The target is a PepSY domain-containing protein from Gammaproteobacteria.

Target sequence: MVNKSILLSFLIFTGSFLWAAENKAACENISKAQAVSIAQSAIKGKALSASRSKRGDTVVYRVKVLLENGRVRTILVDGCKGQVIKVD

Starting nanobody binder, numbered sequentially like the target: EVQLVESGGGVVQPGGSLRLSCAASGSISRIEIMAWYRQAPGKQRELVALIIGETVKYSADSVKGRFTISRVNAKDTVYLQMNSLRPEDTALYYCYMLIWSGGEEGDYWGQGTLVTVSS

Structure prediction before any mutation:
Amino acid sequence: MVNKSILLSFLIFTGSFLWAAENKAACENISKAQAVSIAQSAIKGKALSASRSKRGDTVVYRVKVLLENGRVRTILVDGCKGQVIKVD
Amino acid sequence: EVQLVESGGGVVQPGGSLRLSCAASGSISRIEIMAWYRQAPGKQRELVALIIGETVKYSADSVKGRFTISRVNAKDTVYLQMNSLRPEDTALYYCYMLIWSGGEEGDYWGQGTLVTVSS
Repeated sequence: MVNKSILLSFLIFTGSFLWAAENKAACENISKAQAVSIAQSAIKGKALSASRSKRGDTVVYRVKVLLENGRVRTILVDGCKGQVIKVD
Repeated sequence: EVQLVESGGGVVQPGGSLRLSCAASGSISRIEIMAWYRQAPGKQRELVALIIGETVKYSADSVKGRFTISRVNAKDTVYLQMNSLRPEDTALYYCYMLIWSGGEEGDYWGQGTLVTVSS
């Protein structure tokens, strides 16, 4: 009587625990300094500012770059993969 | 709708001074960047000075020591103090701001104010 109930509860617990652990380890976000470096590799210019915003489980960096021609561009950097998402 | 209005342009002798002002109005959440650009006849528009918050981030070499960009935190207004004016400073001066409005970030330009420096 006790063994069947314990076994079923154990399987449910282990399943739930594995799912939670896998979700928590999905992404390691890069630093603001790394995001600025990535943005400056994509577009030559002076970094003016960087801001961080959270979107779900990830961070997006908005890096403002002053180009040599005097234009200001915004580069969006994926905080998880460290890749440029968009150049405005 | 966000609008930028410049004022303070005019005619001045070499060595004179002018103070430009630019006020933003409308539905503004936050202003990220304020700057002054200028365009002389037959030339491309060039950045003169740029400020983020109260920190000056750029001044053109041709105006360093003579022009000062500033703002007051409580106001959506940027200033350009222009001293020791030279004939080559003659241009249309444009206010520029990078503004969050309605959940979007966008570039906004004034209509320009004319500065003429003539001997």

Every structure and binding outcome here is a computed prediction, with no experiment behind it.

## Mutant 1: E104R

If E104R were the only change to the starting binder, would predicted binding stay the same?

No, it increases, and this mutant becomes the incumbent, the best design so far. Position 104 in CDR3 goes from negative to positive, but neither side chain touches the target consistently, so the contacts do not explain the gain.

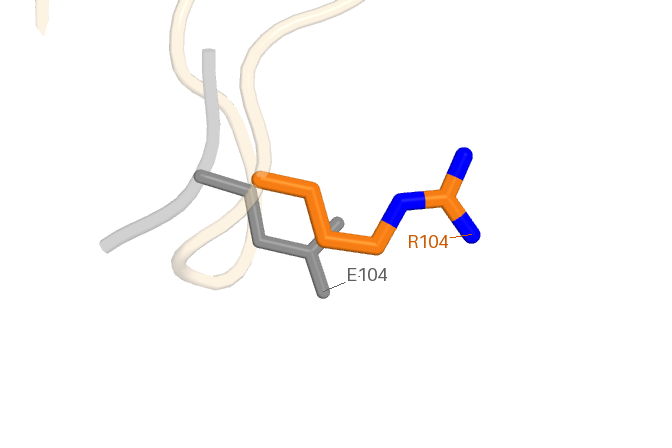
E104R, with the old side chain gray and the new one orange; target residues, blue in these close-ups, are too distant to appear here. Throughout, dashed lines are the polar contacts of just the one model drawn; some don't hold up in repeat predictions, and the text doesn't count them.

## Mutant 2: L50F+L98A+W100L

Is predicted binding lower or higher after L50F+L98A+W100L?

Much lower, and the incumbent stays. In the incumbent, L50 in CDR2 rests against target L48, while L98 and W100 in CDR3 lie against target K64 and R62. The mutant cannot be placed reliably on the target. Enlarging one side chain and shrinking the others may spoil the fit, though their effects cannot be separated.

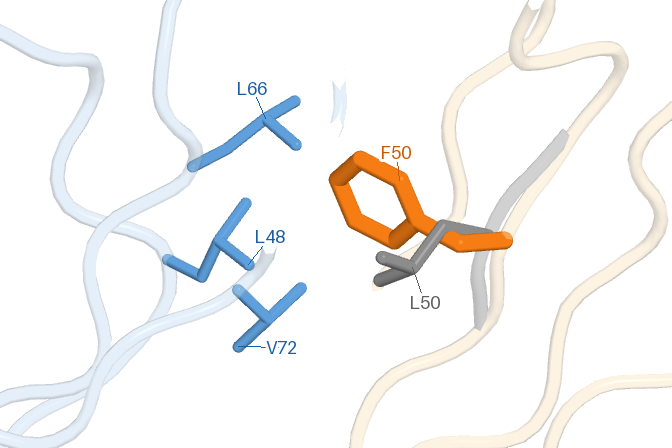
L50F, overlaid on the earlier pose, with target L48, L66 and V72.

## Mutant 3: I33Q+K57M+E105Y

Could you tell me whether I33Q+K57M+E105Y improves predicted affinity?

No, it drops sharply, and no trustworthy complex emerges. The incumbent's I33 (CDR1) leans on target K64, and its K57 (CDR2) hydrogen-bonds with target K46 and L48 through backbone atoms. Its E105 (CDR3) forms salt bridges with target R62 and K64, despite sitting near the target's negative D88. Tyrosine cannot form those bridges and glutamine makes a nonpolar contact polar, either of which could matter.

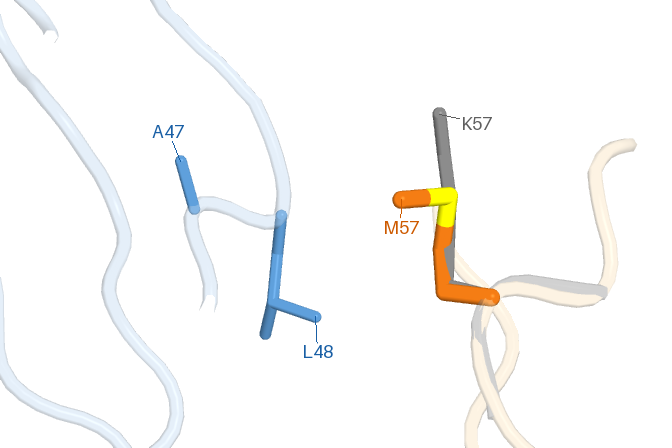
K57M, overlaid on the earlier pose, with target A47 and L48.

## Mutant 4: E32D+I52L+L98M

Does E32D+I52L+L98M do anything to predicted binding?

Yes, it weakens it greatly, leaving the binder's placement uncertain. Binder E32 in CDR1 has no lasting contact to lose, but I52 in CDR2 meets target L48 and binder L98 meets target K64. Their replacements remain hydrophobic, which suggests that shape matters, without showing where.

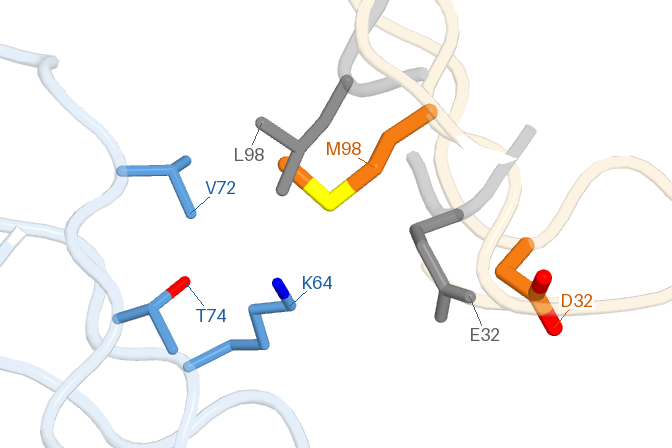
L98M and E32D, with target K64, V72 and T74.

## Mutant 5: I52V

I'm planning to introduce I52V. What happens to predicted binding?

It increases, and this mutant takes over as incumbent. Where isoleucine presses against target L48, the smaller valine only grazes target L48 and S49. Contacts appear elsewhere: binder E32 gains a hydrogen bond to target S49 and a salt bridge with K64, and binder Y96 in CDR3 meets target V72. Removing a methyl group may let the surrounding loops settle more favorably.

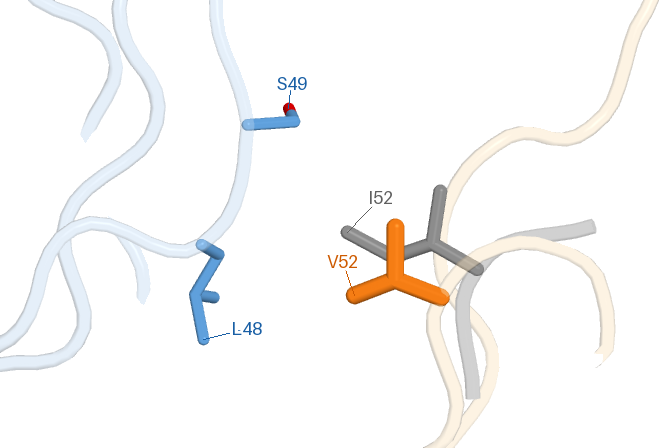
I52V beside target L48 and S49.

## Mutant 6: K57R+Y96F+L98V

Does K57R+Y96F+L98V leave predicted binding better or worse than the incumbent's?

Neither; it looks about equal, so the incumbent is kept. Binder F96 and V98 preserve the contacts with target V72 and K64. R57 retains the backbone hydrogen bond to target K46 and bonds to the backbone of A47 and L48, but puts its positive charge near K46. Binder E32, I33 and W100 gain packing against target S49, L48 and S51 respectively, while E32 loses its salt bridge. These gains and losses may cancel.

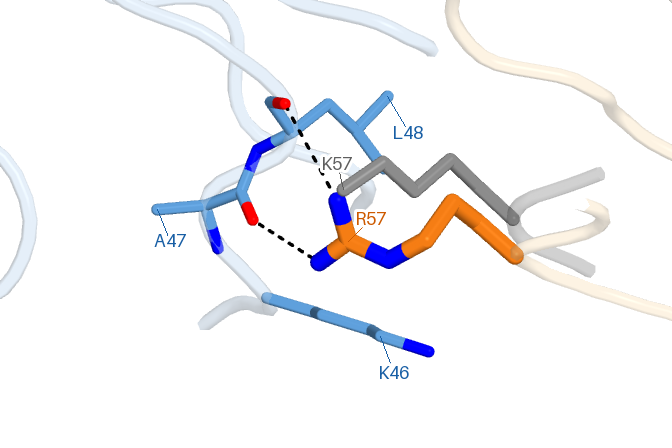
K57R beside target K46, A47 and L48.

## Mutant 7: E32D

If E32D were the only difference from the incumbent, would predicted binding remain the same?

Yes, essentially, and the mutation is not adopted. The shorter aspartate gives up glutamate's hydrogen bond to target S49 and its packing against target K64, but keeps the salt bridge with K64. The charge pairing seems to matter more than side-chain length.

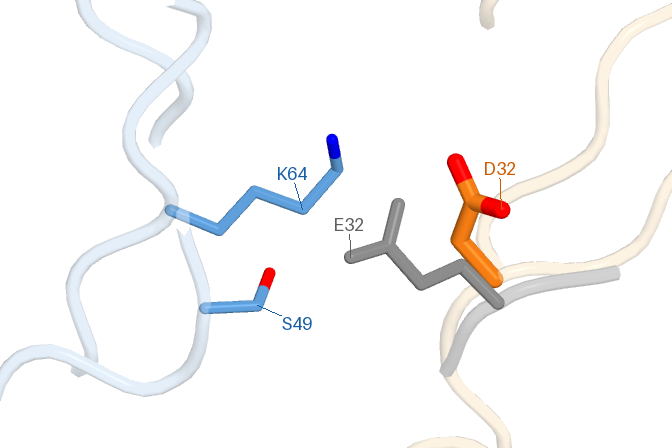
E32D with target S49 and K64.

## Mutant 8: E32R+K57N+Y58V

Is predicted binding lower or higher with E32R+K57N+Y58V?

Far lower, with no dependable binding arrangement. Arginine replaces the acid that pairs with target K64, inviting repulsion. Asparagine shortens binder K57, which lies along target L48, and valine removes the ring of Y58 in CDR2, which rests on target L66. Any of these could contribute.

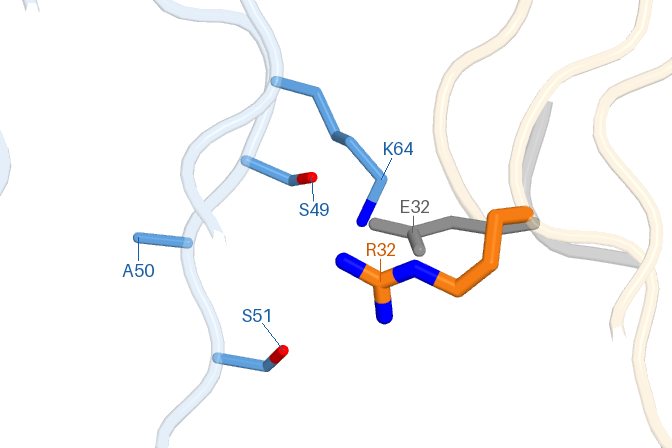
E32R, overlaid on the earlier pose, with target S49, A50, S51 and K64.

## Mutant 9: I28V

Would I28V improve the binder's predicted affinity?

No, it holds steady, and the incumbent is unchanged. Neither isoleucine nor valine at this CDR1 position keeps in touch with the target, consistent with a small change having little effect.

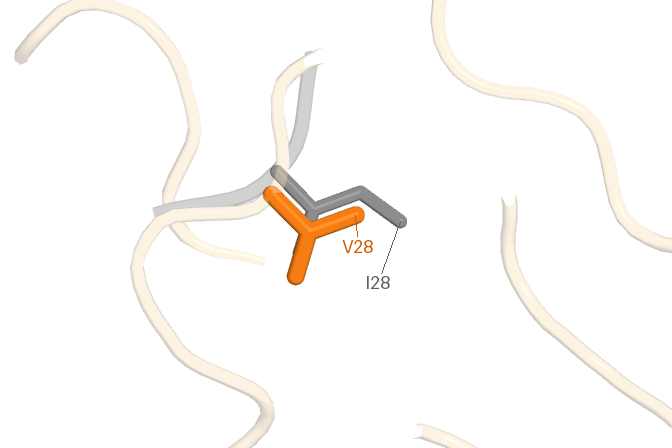
I28V, with no target residue near enough to be drawn.

## Mutant 10: L98R

Does L98R affect predicted binding at all?

Yes, it weakens it substantially. Arginine still lies against target K64 and adds a hydrogen bond to target T74, but the binder moves on the target. Lysine has a hydrocarbon stem below its charged tip, and a compact nonpolar partner probably suits that stem better than a long, charged one. The new hydrogen bond does not compensate.

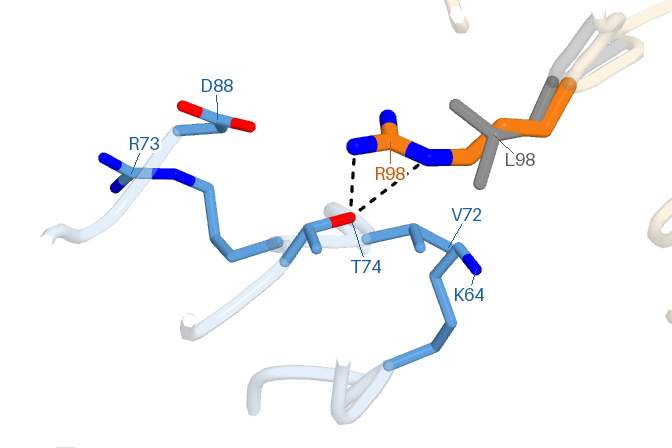
L98R among target K64, V72, R73, T74 and D88.

## Mutant 11: I33P+Y96R+L98G

Suppose I introduce I33P+Y96R+L98G. What happens to predicted binding?

It falls steeply, and the complex cannot be modelled with confidence. In the incumbent, I33 and L98 both contact target K64, and Y96 covers target V72. Proline constrains the backbone, glycine removes a side chain, and arginine brings charge to a hydrophobic contact. The loss cannot be assigned to any one of them.

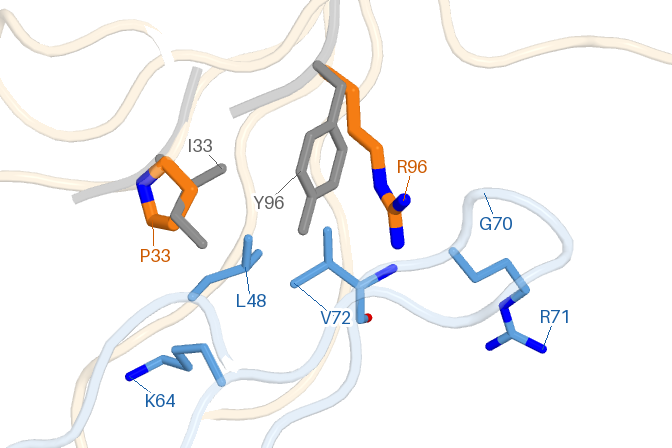
Y96R and I33P, overlaid on the earlier pose, with target L48, K64, G70, R71 and V72.

## Mutant 12: V52L

Tell me whether V52L leaves predicted binding better or worse.

Much worse. The binder's valine just brushes target L48 and S49, yet with leucine no reliable pose is found. Isoleucine, the same size as leucine, supports a complex here, so bulk alone is an unlikely cause. Valine and isoleucine both branch at the beta carbon, whereas leucine branches farther out, a shape that may fit poorly. This substitution could also account for mutant 4.

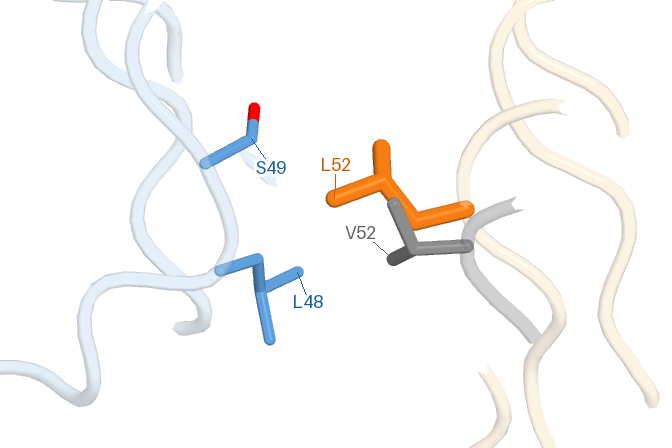
V52L beside target L48 and S49.

## Mutant 13: V52T+S101A+D107P

With V52T+S101A+D107P as the only differences from the incumbent, would predicted binding be unchanged?

No, it decreases greatly, and the binder's position is unresolved. Threonine keeps valine's shape but introduces a hydroxyl near the target's hydrophobic L48. Binder S101 and D107 make no persistent target contacts, though proline could distort their CDR3 loop. Either explanation is plausible, and neither is tested alone.

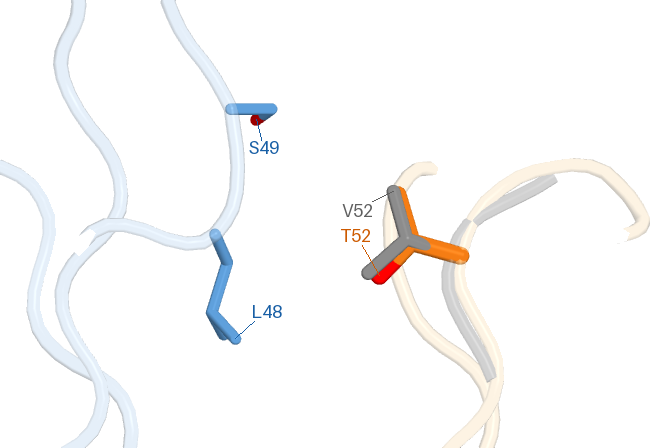
V52T, overlaid on the earlier pose, with target L48 and S49.

## Mutant 14: E32D+L98I+W100R

After E32D+L98I+W100R, is predicted binding lower or higher?

Higher, and all three mutations pass into the new incumbent. Binder D32 keeps both the hydrogen bond to target S49 and the salt bridge with K64. I98 takes over leucine's contact with K64, and binder I33 now also reaches target L48. R100 trades tryptophan's packing against target R62 for a nearby like charge, which hardly explains an improvement. E32D alone is neutral, so the gain presumably involves the other mutations or the combination.

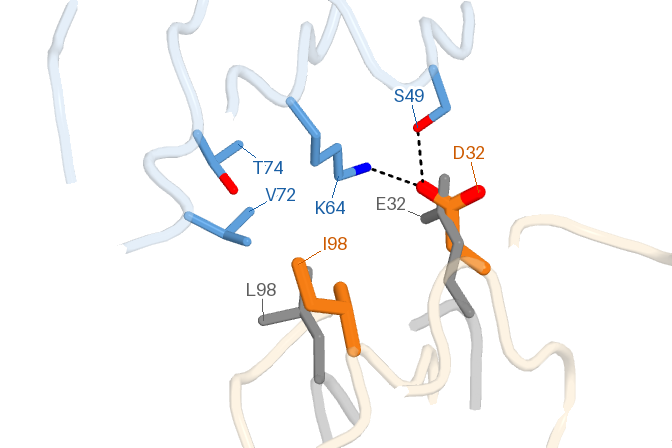
E32D and L98I, with target S49, K64, V72 and T74.

## Mutant 15: I33L+K57E+I98L

Can you tell me whether I33L+K57E+I98L improves predicted affinity?

No, it drops a long way, and the binder sits differently. Binder E57 forms a salt bridge with target K46 and touches L48, but the backbone hydrogen bond is gone. Binder L33 keeps target L48 and loses K64, which L98 still contacts.

Elsewhere, binder D107 pairs with target K64, and binder L47 and Y58 meet target G70. However, D32 loses its bonds to target S49 and K64, and framework Y37 loses its hydrogen bond to the G70 backbone. The new contacts appear a poor trade. Earlier incumbents carry L98, making the other mutations likelier causes.

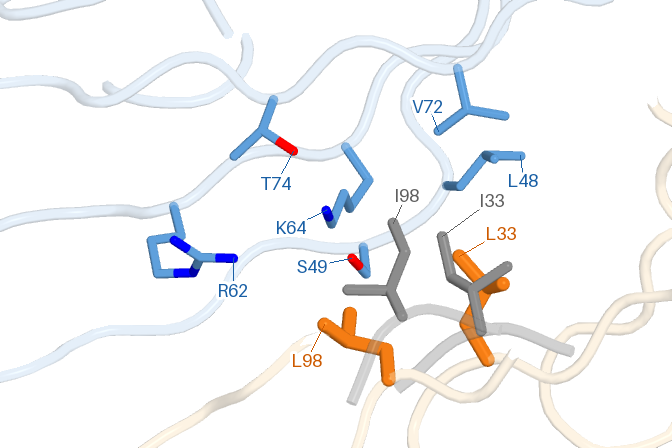
I33L and I98L, with target L48, S49, R62, K64, V72 and T74.

## Mutant 16: D32T+L50F+Y96F

Does D32T+L50F+Y96F make any difference to predicted binding?

Yes, it weakens it severely, and no convincing complex results. Threonine cannot maintain binder D32's salt bridge with target K64, and phenylalanine at 50 may crowd target L48. Y96F, facing target V72, is tolerated in mutant 6 and so is less suspect. L50F also features in mutant 2's loss, but is never tried alone.

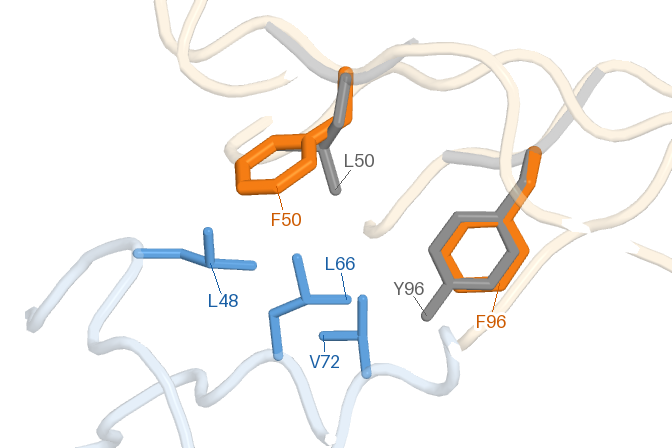
L50F and Y96F, overlaid on the earlier pose, with target L48, L66 and V72.

## Mutant 17: R30S+D32Q+I98D

If I introduce R30S+D32Q+I98D, what happens to predicted binding?

It decreases greatly, and the incumbent stands. Serine loses the faint touch of binder R30 (CDR1) on target S51. Q32 merely skims target S49, without aspartate's hydrogen bond or salt bridge. Binder D98 lies against target K64 and forms a salt bridge with it, as does binder D107. Meanwhile binder E105 loses its own bridge to K64 and its packing against target R62. The new charge pairs seem to displace a better arrangement.

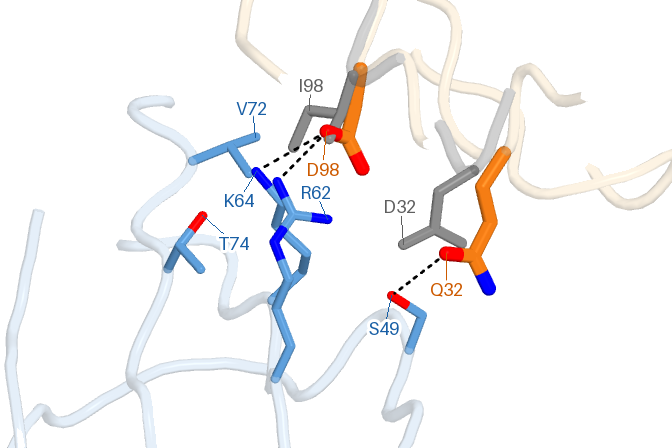
I98D and D32Q, with target S49, R62, K64, V72 and T74.

## What the predictions favor

The best design overall is mutant 14, carrying E32D+I52V+L98I+W100R+E104R. Its interface is modelled with confidence, and its predicted binding is far better than the starting binder's.

Final sequence: EVQLVESGGGVVQPGGSLRLSCAASGSISRIDIMAWYRQAPGKQRELVALIVGETVKYSADSVKGRFTISRVNAKDTVYLQMNSLRPEDTALYYCYMIIRSGGREGDYWGQGTLVTVSS

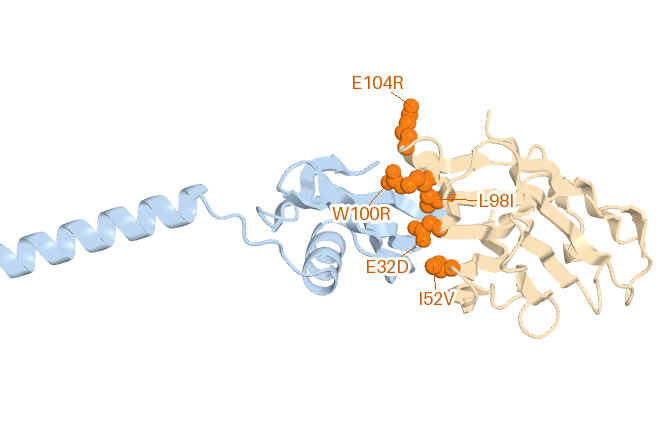
The whole final complex, with the target pale blue, the binder pale orange and the side chains that differ from the start as orange spheres.

The predictions favor a binder that gives target K64 both nonpolar and acidic partners. Binder I33 and a branched hydrophobic residue at 98 (isoleucine, leucine or valine) lie against it. Aspartate or glutamate at binder 32 pairs with its charge, as does E105, which also bridges to target R62.

The target's exposed hydrophobic strand residues are best served by closely fitting partners. Target L48 meets binder I33, L50 and V52, with valine preferred to isoleucine at 52. Target L66 meets binder L47 and Y58, and target V72 takes an aromatic ring at binder 96. Backbone hydrogen bonds link binder Y37 to target G70 and binder K57 to target K46, although Y37 and L47 are never varied. Binder R104 helps for reasons the contacts do not reveal, and R100's own contribution is unknown.

The clearest things to avoid are leucine at binder 52 and arginine at 98, each sufficient for a large predicted loss. Phenylalanine at 50, removing the acid at 32 or 105, and replacing I33 are also suspect, though only from combined mutations. An added salt bridge or hydrogen bond is no assurance of better predicted binding when it disturbs the existing fit.